Q: The target is a BolA family transcriptional regulator from Pseudomonadota: MNNDKLISEVKELLSKRFNTTRIEIIDDSENHVGHSGNSGGAHLNLEIVSVDFEGLSRVERHKFIYKCLDGFIPVKIHALKVLALSPSEL

The starting nanobody, numbered sequentially along its chain, is: QVQLQESGGGLVQPGGSLRLSCAASGSISDLYDMGWYRQAPGKQREPVAISRVFADAYYAEPVKGRFTISRDNAQNKVYLQMNSLKPEDTAVYYCWLLDLDIFVDSWGQGTQVTVSS

Co-folded model of the target and the binder:
């Protein structure tokens, strides 16, 4: 399974929506896909740092990210683990 | 450690209705997505309807306006009301839960829905 194109698309979309200083995506799909429950979608771990997250709660940050990726979840991205930070939190 | 138990499948004529139920038990976190996938013969399993914590409910395009997901958080149950059923809806329907604290999903055993004249 090669999700490099998906990851590139997700990074580009997030970069257009948010003023980011770092985006890291790890494809964790092989740790979650066995023979049972094969949905074909990716399991991604996202770390994103953006000035746009200053003063926002974890829930608000998650909602903005999920809204940005609405065209990918849940079909292309089966599960998305998110760590969303502001630069002041580094 | 989440167990999912589906019920409500069966045989129905085109245009008919069915209501699927799923109960979750075991070690369930406070935040989870819960919903339904289906798998028709020879096809990959696909999402149908999902009640989501961080977004509005998801519905696959072929079921929009015909299927409605609802949720009873007190009993950790999710329901799928399926109206105006078509032969194309024939599949095994699987209950699905994604724990949002540990990001582990769980699957039910599936319930067969057959829409046939």
């Amino acid at each position: 399974m090669n999700n490099d194109k998906l990851i590139s698309e997700v990074k580009e979309l997030l970069s257009k929506r948010f003023n980011t200083t770092r985006i890291e995506i790890i494809d964790d799909s092989e740790n979650h896909v066995g023979h049972s429950g094969n949905s074909g979608g990716a399991h991604l771990n996202l770390e994103i740092v953006s000035v746009d997250f200053e003063g926002l709660s974890r829930v608000e940050r998650h909602k903005f990210i999920y809204k940005c990726l609405d065209g990918f979840i849940p079909v292309k991205i089966h599960a998305l683990k998110v760590l969303a930070l502001s630069p002041s939190e580094l | 450690q989440v167990q999912l138990q589906e019920s409500g499948g069966g045989l129905v004529q085109p245009g008919g209705s069915l209501r699927l139920s799923c109960a979750a038990s075991g070690s369930i976190s406070d935040l989870y997505d819960m919903g339904w996938y289906r798998q028709a013969p020879g096809k990959q399993r696909e999402p149908v309807a999902i009640s989501r914590v961080f977004a509005d409910a998801y519905y696959a395009e072929p079921v929009k306006g015909r299927f409605t997901i609802s949720r009873d958080n007190a009993q950790n149950k999710v329901y799928l009301q399926m109206n105006s059923l078509k032969p194309e809806d024939t599949a095994v329907y699987y209950c699905w839960l994604l724990d949002l604290d540990i990001f582990v999903d769980s699957w039910g055993q599936g319930t067969q829905v057959t829409v046939s004249s």

A: Every structure and outcome here is a computed prediction, not a laboratory measurement.

Q: The first trial is Asp101Tyr, in the binder's CDR3, where the aspartate has no steady target contact. Is it a predicted upgrade over the reference, the best design so far?

A: No, it's a large downgrade in predicted binding. No reliable pose emerges, so the contacts cannot explain why.

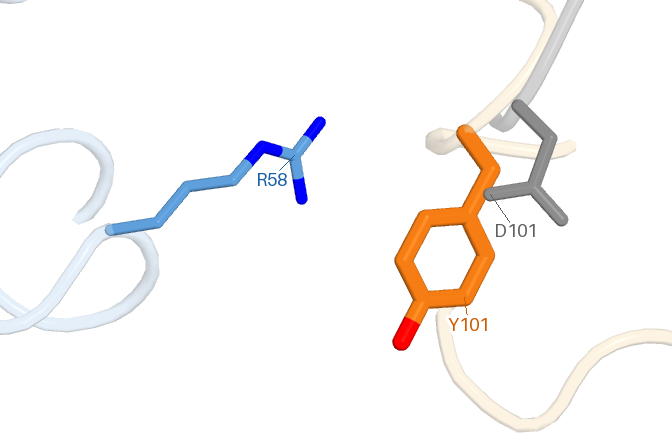
Asp101Tyr near target Arg58, with the old side chain gray, the new one orange and target residues blue. The close-ups each come from a single predicted structure, whose polar contacts are dashed; some don't hold up in repeat predictions, and the text doesn't count them.

Q: Leu100 in CDR3 only grazes target Arg58. Identify the predicted impact of Leu100Val on binding strength.

A: Predicted strength is essentially unaffected. Valine grazes the same arginine, so shortening this side chain probably costs little.

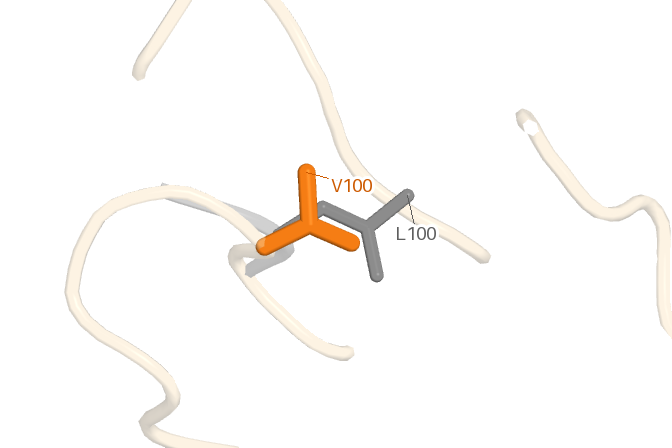
Leu100Val, with no target residue close enough to draw.

Q: Phe103 in CDR3 rests against Leu80 and Lys81 on a target strand. What's Phe103Asn likely to do to binding?

A: Likely diminish it, and the pose becomes uncertain. A small polar amide probably cannot replace the ring's broad contact with the leucine and the lysine's hydrocarbon stem.

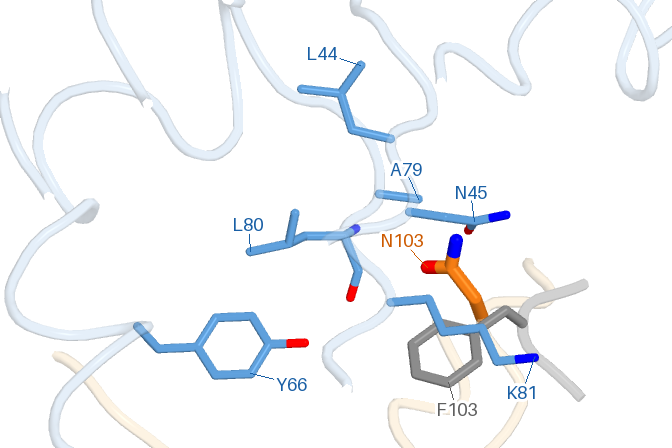
Phe103Asn with target Leu44, Asn45, Tyr66, Ala79, Leu80 and Lys81.

Q: Leu98 in CDR3 packs against target Ala79. Where does Leu98Pro stand relative to the reference?

A: Far behind in predicted binding, with no dependable pose. Proline shortens the side chain, removes a backbone NH and restricts the backbone, so it may distort the base of CDR3.

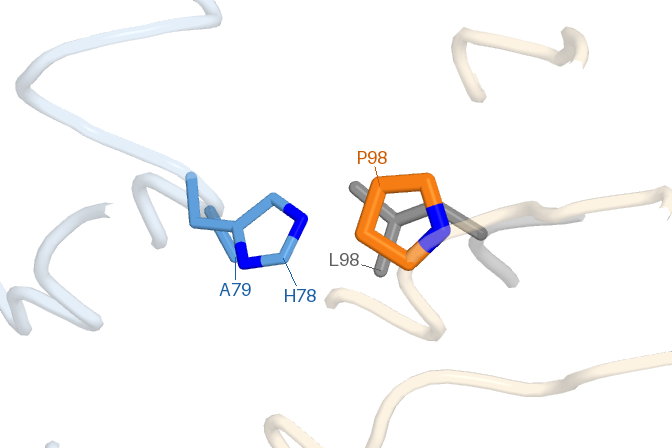
Leu98Pro beside target His78 and Ala79.

Q: Asp105 in CDR3 hydrogen-bonds to His78 in a target loop. Would Asp105Ser be expected to bind less well?

A: Yes, much less well, and the model cannot place the binder confidently. Serine is shorter and uncharged, and probably a poor substitute for a carboxylate beside this histidine.

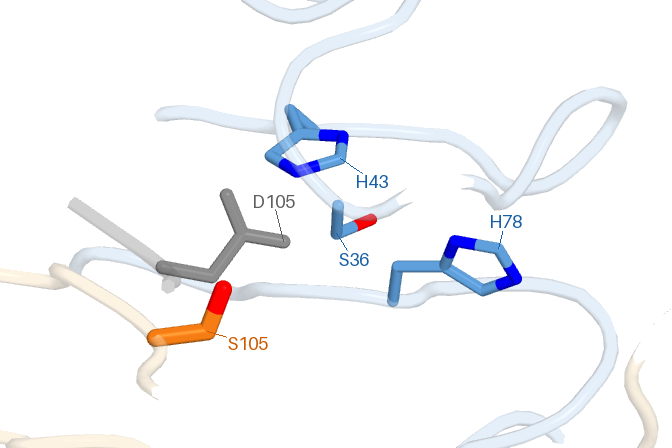
Asp105Ser with target Ser36, His43 and His78.

Q: Arg52 in CDR2 forms a salt bridge with target Asp70. Is Arg52Leu a predicted upgrade?

A: Yes, it's an upgrade in predicted binding, and it becomes the reference. Leucine only brushes target Ile73, while binder Ala55 gains contact with target Tyr66 and binder Ile50 loses target Pro74. Removing the long, charged arginine may let CDR2 settle differently, and an exposed salt bridge can be worth little because both partners must shed water.

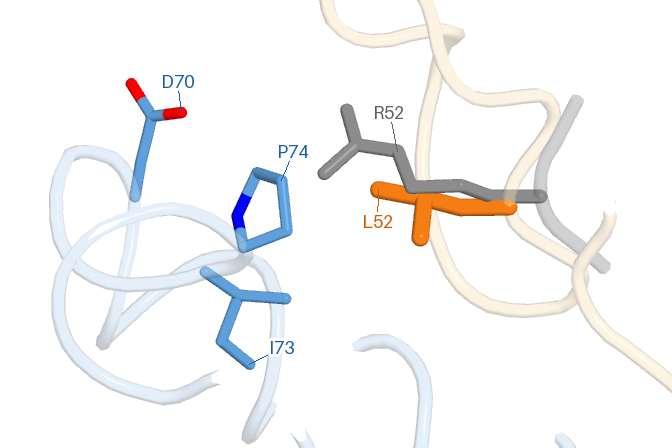
Arg52Leu with target Asp70, Ile73 and Pro74.

Q: With Leu52 in place, binder Asp101 still has no stable contact. What is the predicted impact of Asp101Tyr now?

A: Predicted binding strength decreases sharply. Again there is no trustworthy pose to supply a reason.

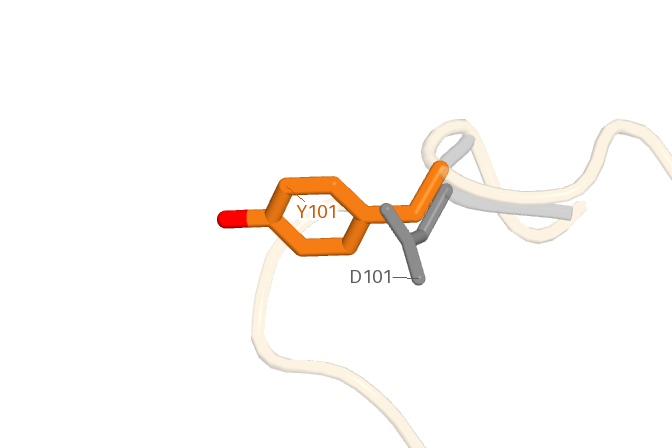
Asp101Tyr, with no target residue near enough to show.

Q: Binder Asp105 still hydrogen-bonds to target His78. What's Asp105Glu likely to do to binding?

A: Likely enhance it, so the reference now carries Arg52Leu+Asp105Glu. Glutamate keeps the His78 bond and adds one to target Ser36. The extra methylene probably gives the same charge a more comfortable reach.

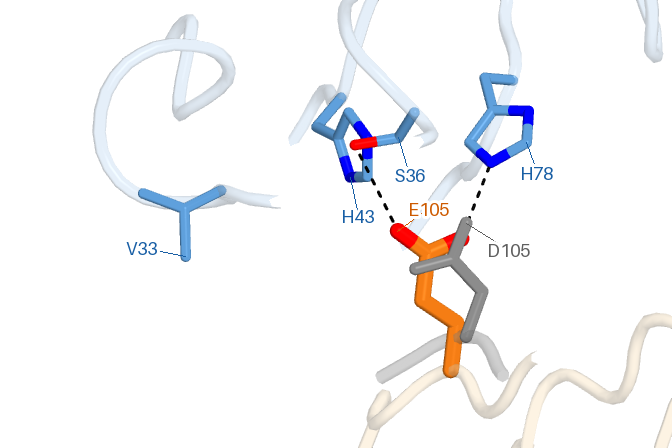
Asp105Glu with target Val33, Ser36, His43 and His78.

Q: Ala55 in CDR2 touches Tyr66 on a target helix. Where does Ala55Leu stand against the reference?

A: Ahead in predicted binding, and it joins the two earlier swaps in the reference. Leucine lies against target Tyr66, Lys67, Asp70 and Ile73, apparently covering surface that a methyl group cannot reach. Elsewhere, binder Leu31 meets target Val59, binder Asp101 forms a salt bridge with target Arg58, and binder Ile50 takes over from Pro47 against target Pro74. The whole binder may be seated better.

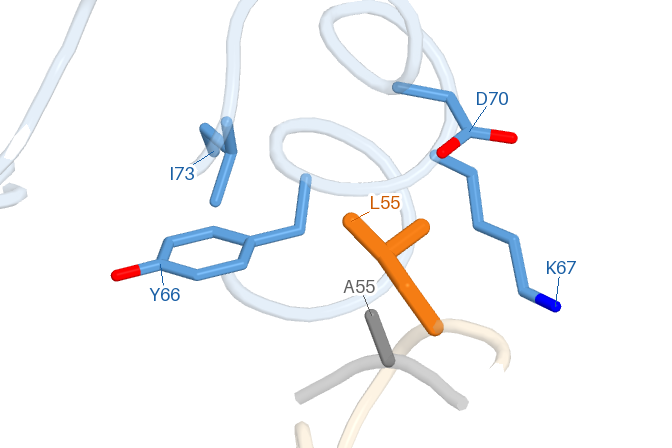
Ala55Leu against target Tyr66, Lys67, Asp70 and Ile73.

Q: Now that binder Asp101 pairs with target Arg58, would Asp101Tyr be expected to bind less well?

A: No, about as well, so the reference stays. Tyrosine packs against Arg58, with a hydrogen bond involving the backbone. Binder Phe103 trades target Ala79 for His62 and Val82, and binder Leu31 leaves target Val59. The interface with Glu105 and Leu55 may be secure enough to absorb a swap that earlier designs cannot.

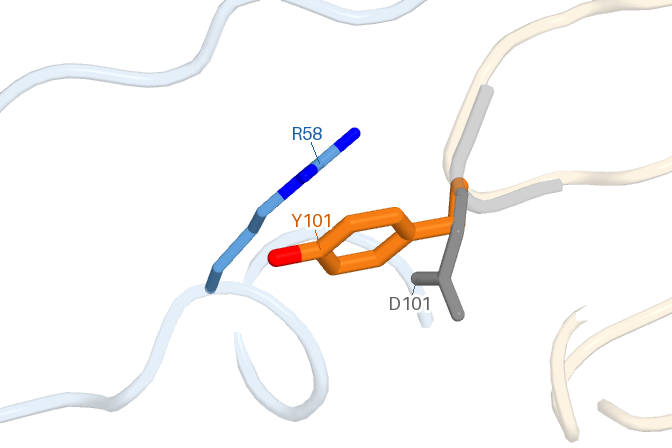
Asp101Tyr beside target Arg58.

Q: Binder Phe103 now covers target Ala79, Leu80 and Lys81. Is Phe103Tyr a predicted upgrade?

A: No, it's a sideways move in predicted binding. The ring keeps Leu80 and Lys81, trades Ala79 for target His62, and gains hydrogen bonds to His62 and the backbone of target Val82. Binder Glu105 stops packing on target His78. The new bonds may merely repay the cost of taking a hydroxyl out of water.

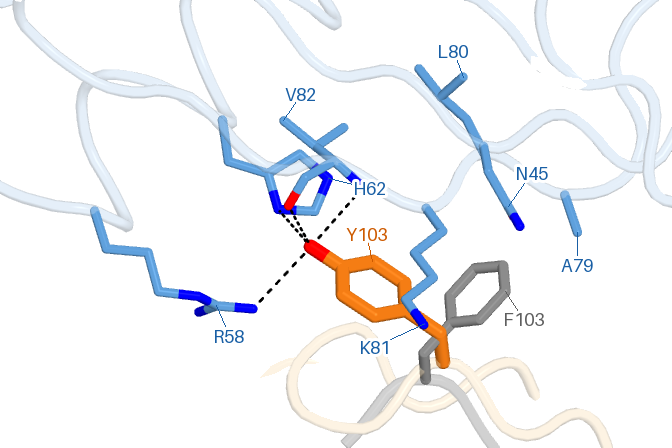
Phe103Tyr with target Asn45, Arg58, His62, Ala79, Leu80, Lys81 and Val82.

Q: Binder Glu105 both hydrogen-bonds to and lies against target His78. Identify the predicted impact of Glu105Asn.

A: Predicted binding strength decreases greatly. Asparagine only skims target His43 and His78, while binder Trp107 loses His78 and binder Leu55 loses target Tyr66. Since the similarly sized aspartate makes the His78 bond, the missing carboxylate probably matters more than length.

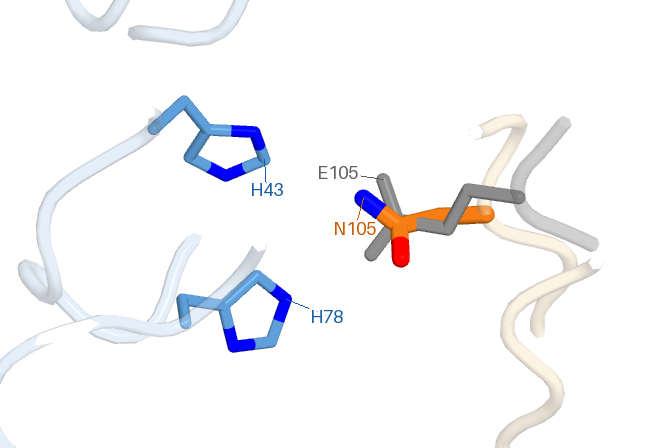
Glu105Asn near target His43 and His78.

Q: Binder Leu100 now lightly touches target Arg58, His62 and Tyr66. What's Leu100Ile likely to do to binding?

A: Likely nothing. Isoleucine sits more firmly on His62 and Tyr66, but binder Glu105 loses its packing on target His78. Similar aliphatic side chains seem interchangeable here.

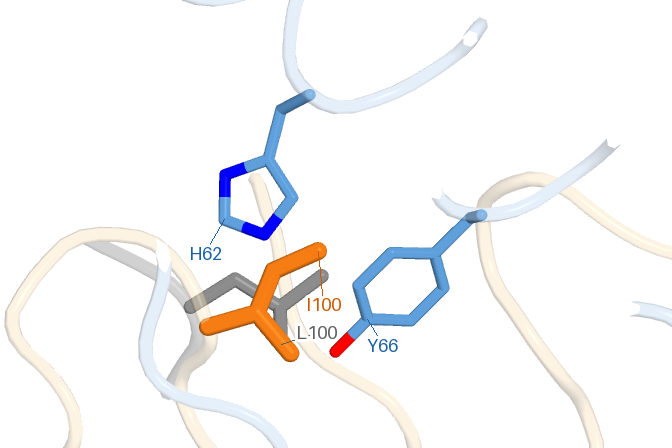
Leu100Ile beside target His62 and Tyr66.

Q: Phe54 in CDR2 lies across Val59, His62, Lys63 and Tyr66 on the target helix. Where does Phe54Gly stand?

A: Behind the reference in predicted binding. Glycine barely reaches Lys63. Binder Asp33 gains a hydrogen bond and packing with target Tyr66, and binder Leu52 replaces Leu55 on target Ile73, but these shifts apparently cannot make up for a ring spanning two helical turns.

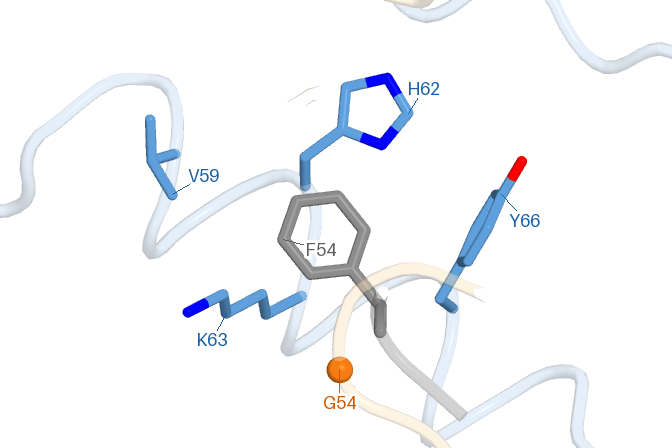
Phe54Gly with target Val59, His62, Lys63 and Tyr66.

Q: Returning to binder Glu105 and its hold on target His78, would Glu105Thr be expected to bind less well?

A: Yes, far less well. Threonine makes no lasting contact, and binder Tyr37, in the framework, and Trp96, in CDR3, both lose His78 too. This suggests the acid helps hold the histidine among the binder's aromatic rings.

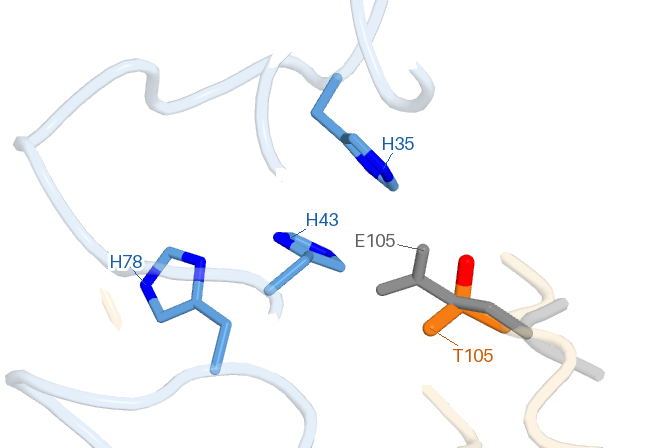
Glu105Thr with target His35, His43 and His78.

Q: Tyr58 in CDR2 rests on Pro74 and Val75 in a target loop. Is Tyr58Phe a predicted upgrade?

A: No, it's a sideways move in predicted binding. Phenylalanine keeps both contacts, so the ring probably does the work on this nonpolar patch.

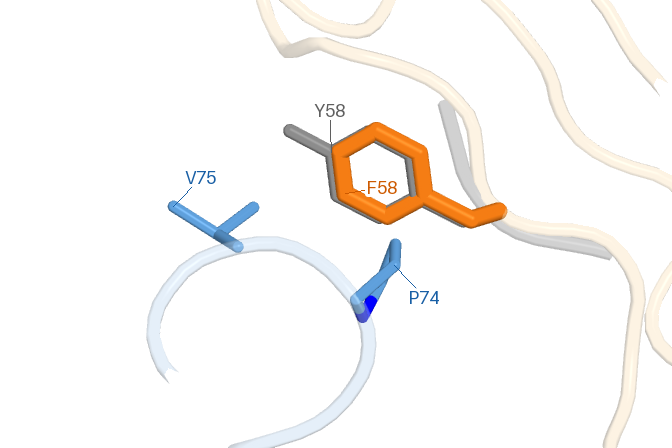
Tyr58Phe against target Pro74 and Val75.

Q: Leu31 in CDR1 contacts target Val59. Identify the predicted impact of Leu31Met.

A: Predicted binding strength is about unchanged. Methionine keeps Val59 and also reaches target His62. Binder Leu100 replaces Leu55 on target Tyr66, binder Asp101 gains a backbone hydrogen bond with target Arg58, and binder Glu105 loses packing on target His78. The gains and losses seem to cancel.

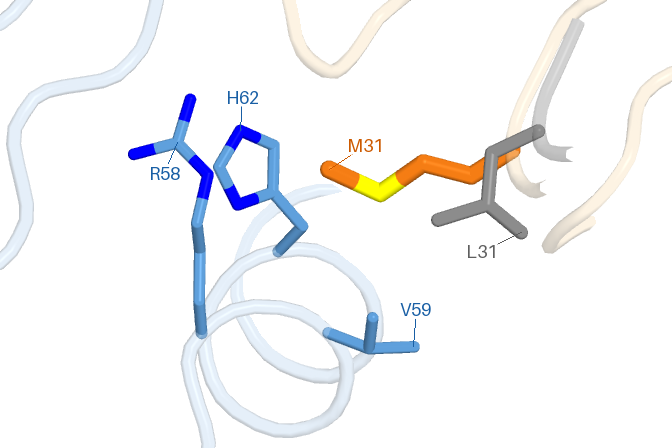
Leu31Met with target Arg58, Val59 and His62.

Q: The reference's Leu100 makes only glancing contact with target Arg58, His62 and Tyr66. What's Leu100Trp likely to do to binding?

A: Likely diminish it. Tryptophan presses against target Arg58, Val59 and His62 and hydrogen-bonds to His62, but binder Phe54 loses Val59 and binder Glu105 loses packing on target His78. The bulky ring may crowd a site that accepts valine, leucine or isoleucine.

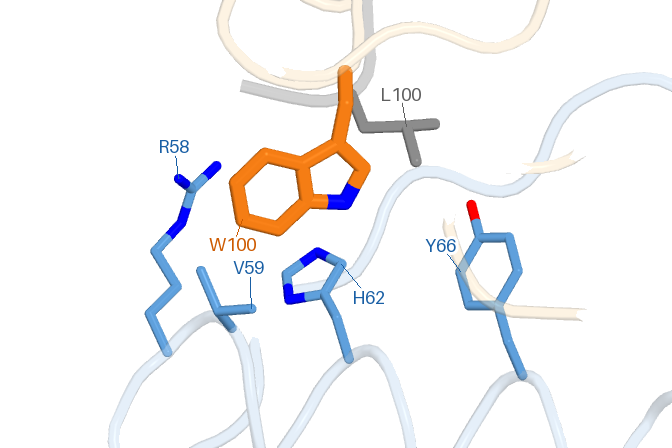
Leu100Trp with target Arg58, Val59, His62 and Tyr66.

Q: Binder Leu52 just brushes target Ile73 and Pro74. Where does Leu52Gln stand relative to the reference?

A: Level with it in predicted binding, so leucine stays. Glutamine also only brushes Ile73. Since a polar residue does as well, the earlier gain probably comes from removing arginine rather than from leucine's hydrophobicity.

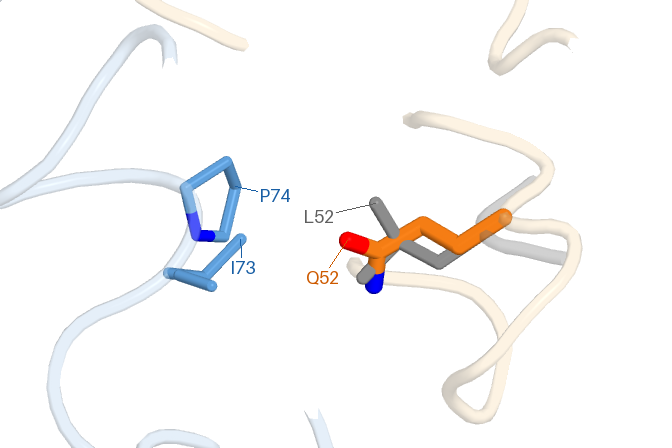
Leu52Gln near target Ile73 and Pro74.

Q: Which design is best overall?

A: The one carrying Arg52Leu+Ala55Leu+Asp105Glu, which has a confidently modelled interface and is predicted to bind far better than the start: QVQLQESGGGLVQPGGSLRLSCAASGSISDLYDMGWYRQAPGKQREPVAISLVFLDAYYAEPVKGRFTISRDNAQNKVYLQMNSLKPEDTAVYYCWLLDLDIFVESWGQGTQVTVSS

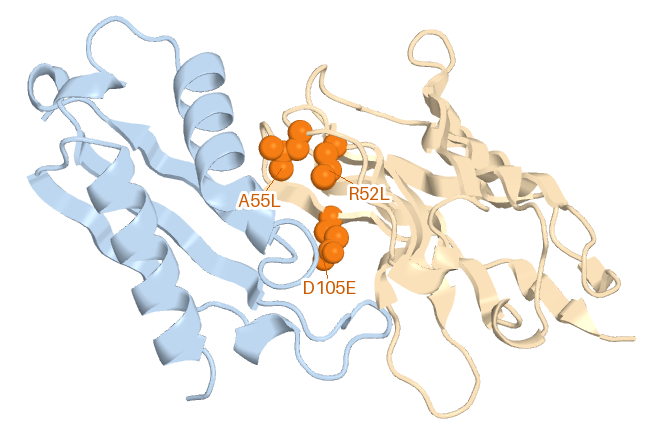
The final complex, with the target pale blue, the binder pale orange and the side chains that differ from the start as orange spheres.

Q: What does this target want from a binder?

A: The predictions favor an acid at binder position 105, glutamate over aspartate, meeting target His78 alongside binder Tyr37, Trp96 and Trp107. Serine, asparagine and threonine there all bring large predicted losses.

On the target helix from Val59 to Asp70, they favor broad nonpolar cover from binder Phe54 and Leu55. They also favor an aromatic ring at binder 103 over target Leu80 and Lys81, while either phenylalanine or tyrosine at binder 58 suits target Pro74 and Val75. Binder 100 takes a modest aliphatic residue, 31 leucine or methionine, and 52 leucine or glutamine in preference to arginine.

The binder changes to avoid are glycine at 54, proline at 98, tryptophan at 100 and asparagine at 103. Aspartate is the safer choice at 101, where tyrosine is tolerated only in the improved interface. Extra contacts alone do not reliably improve predicted binding, especially when they displace existing ones.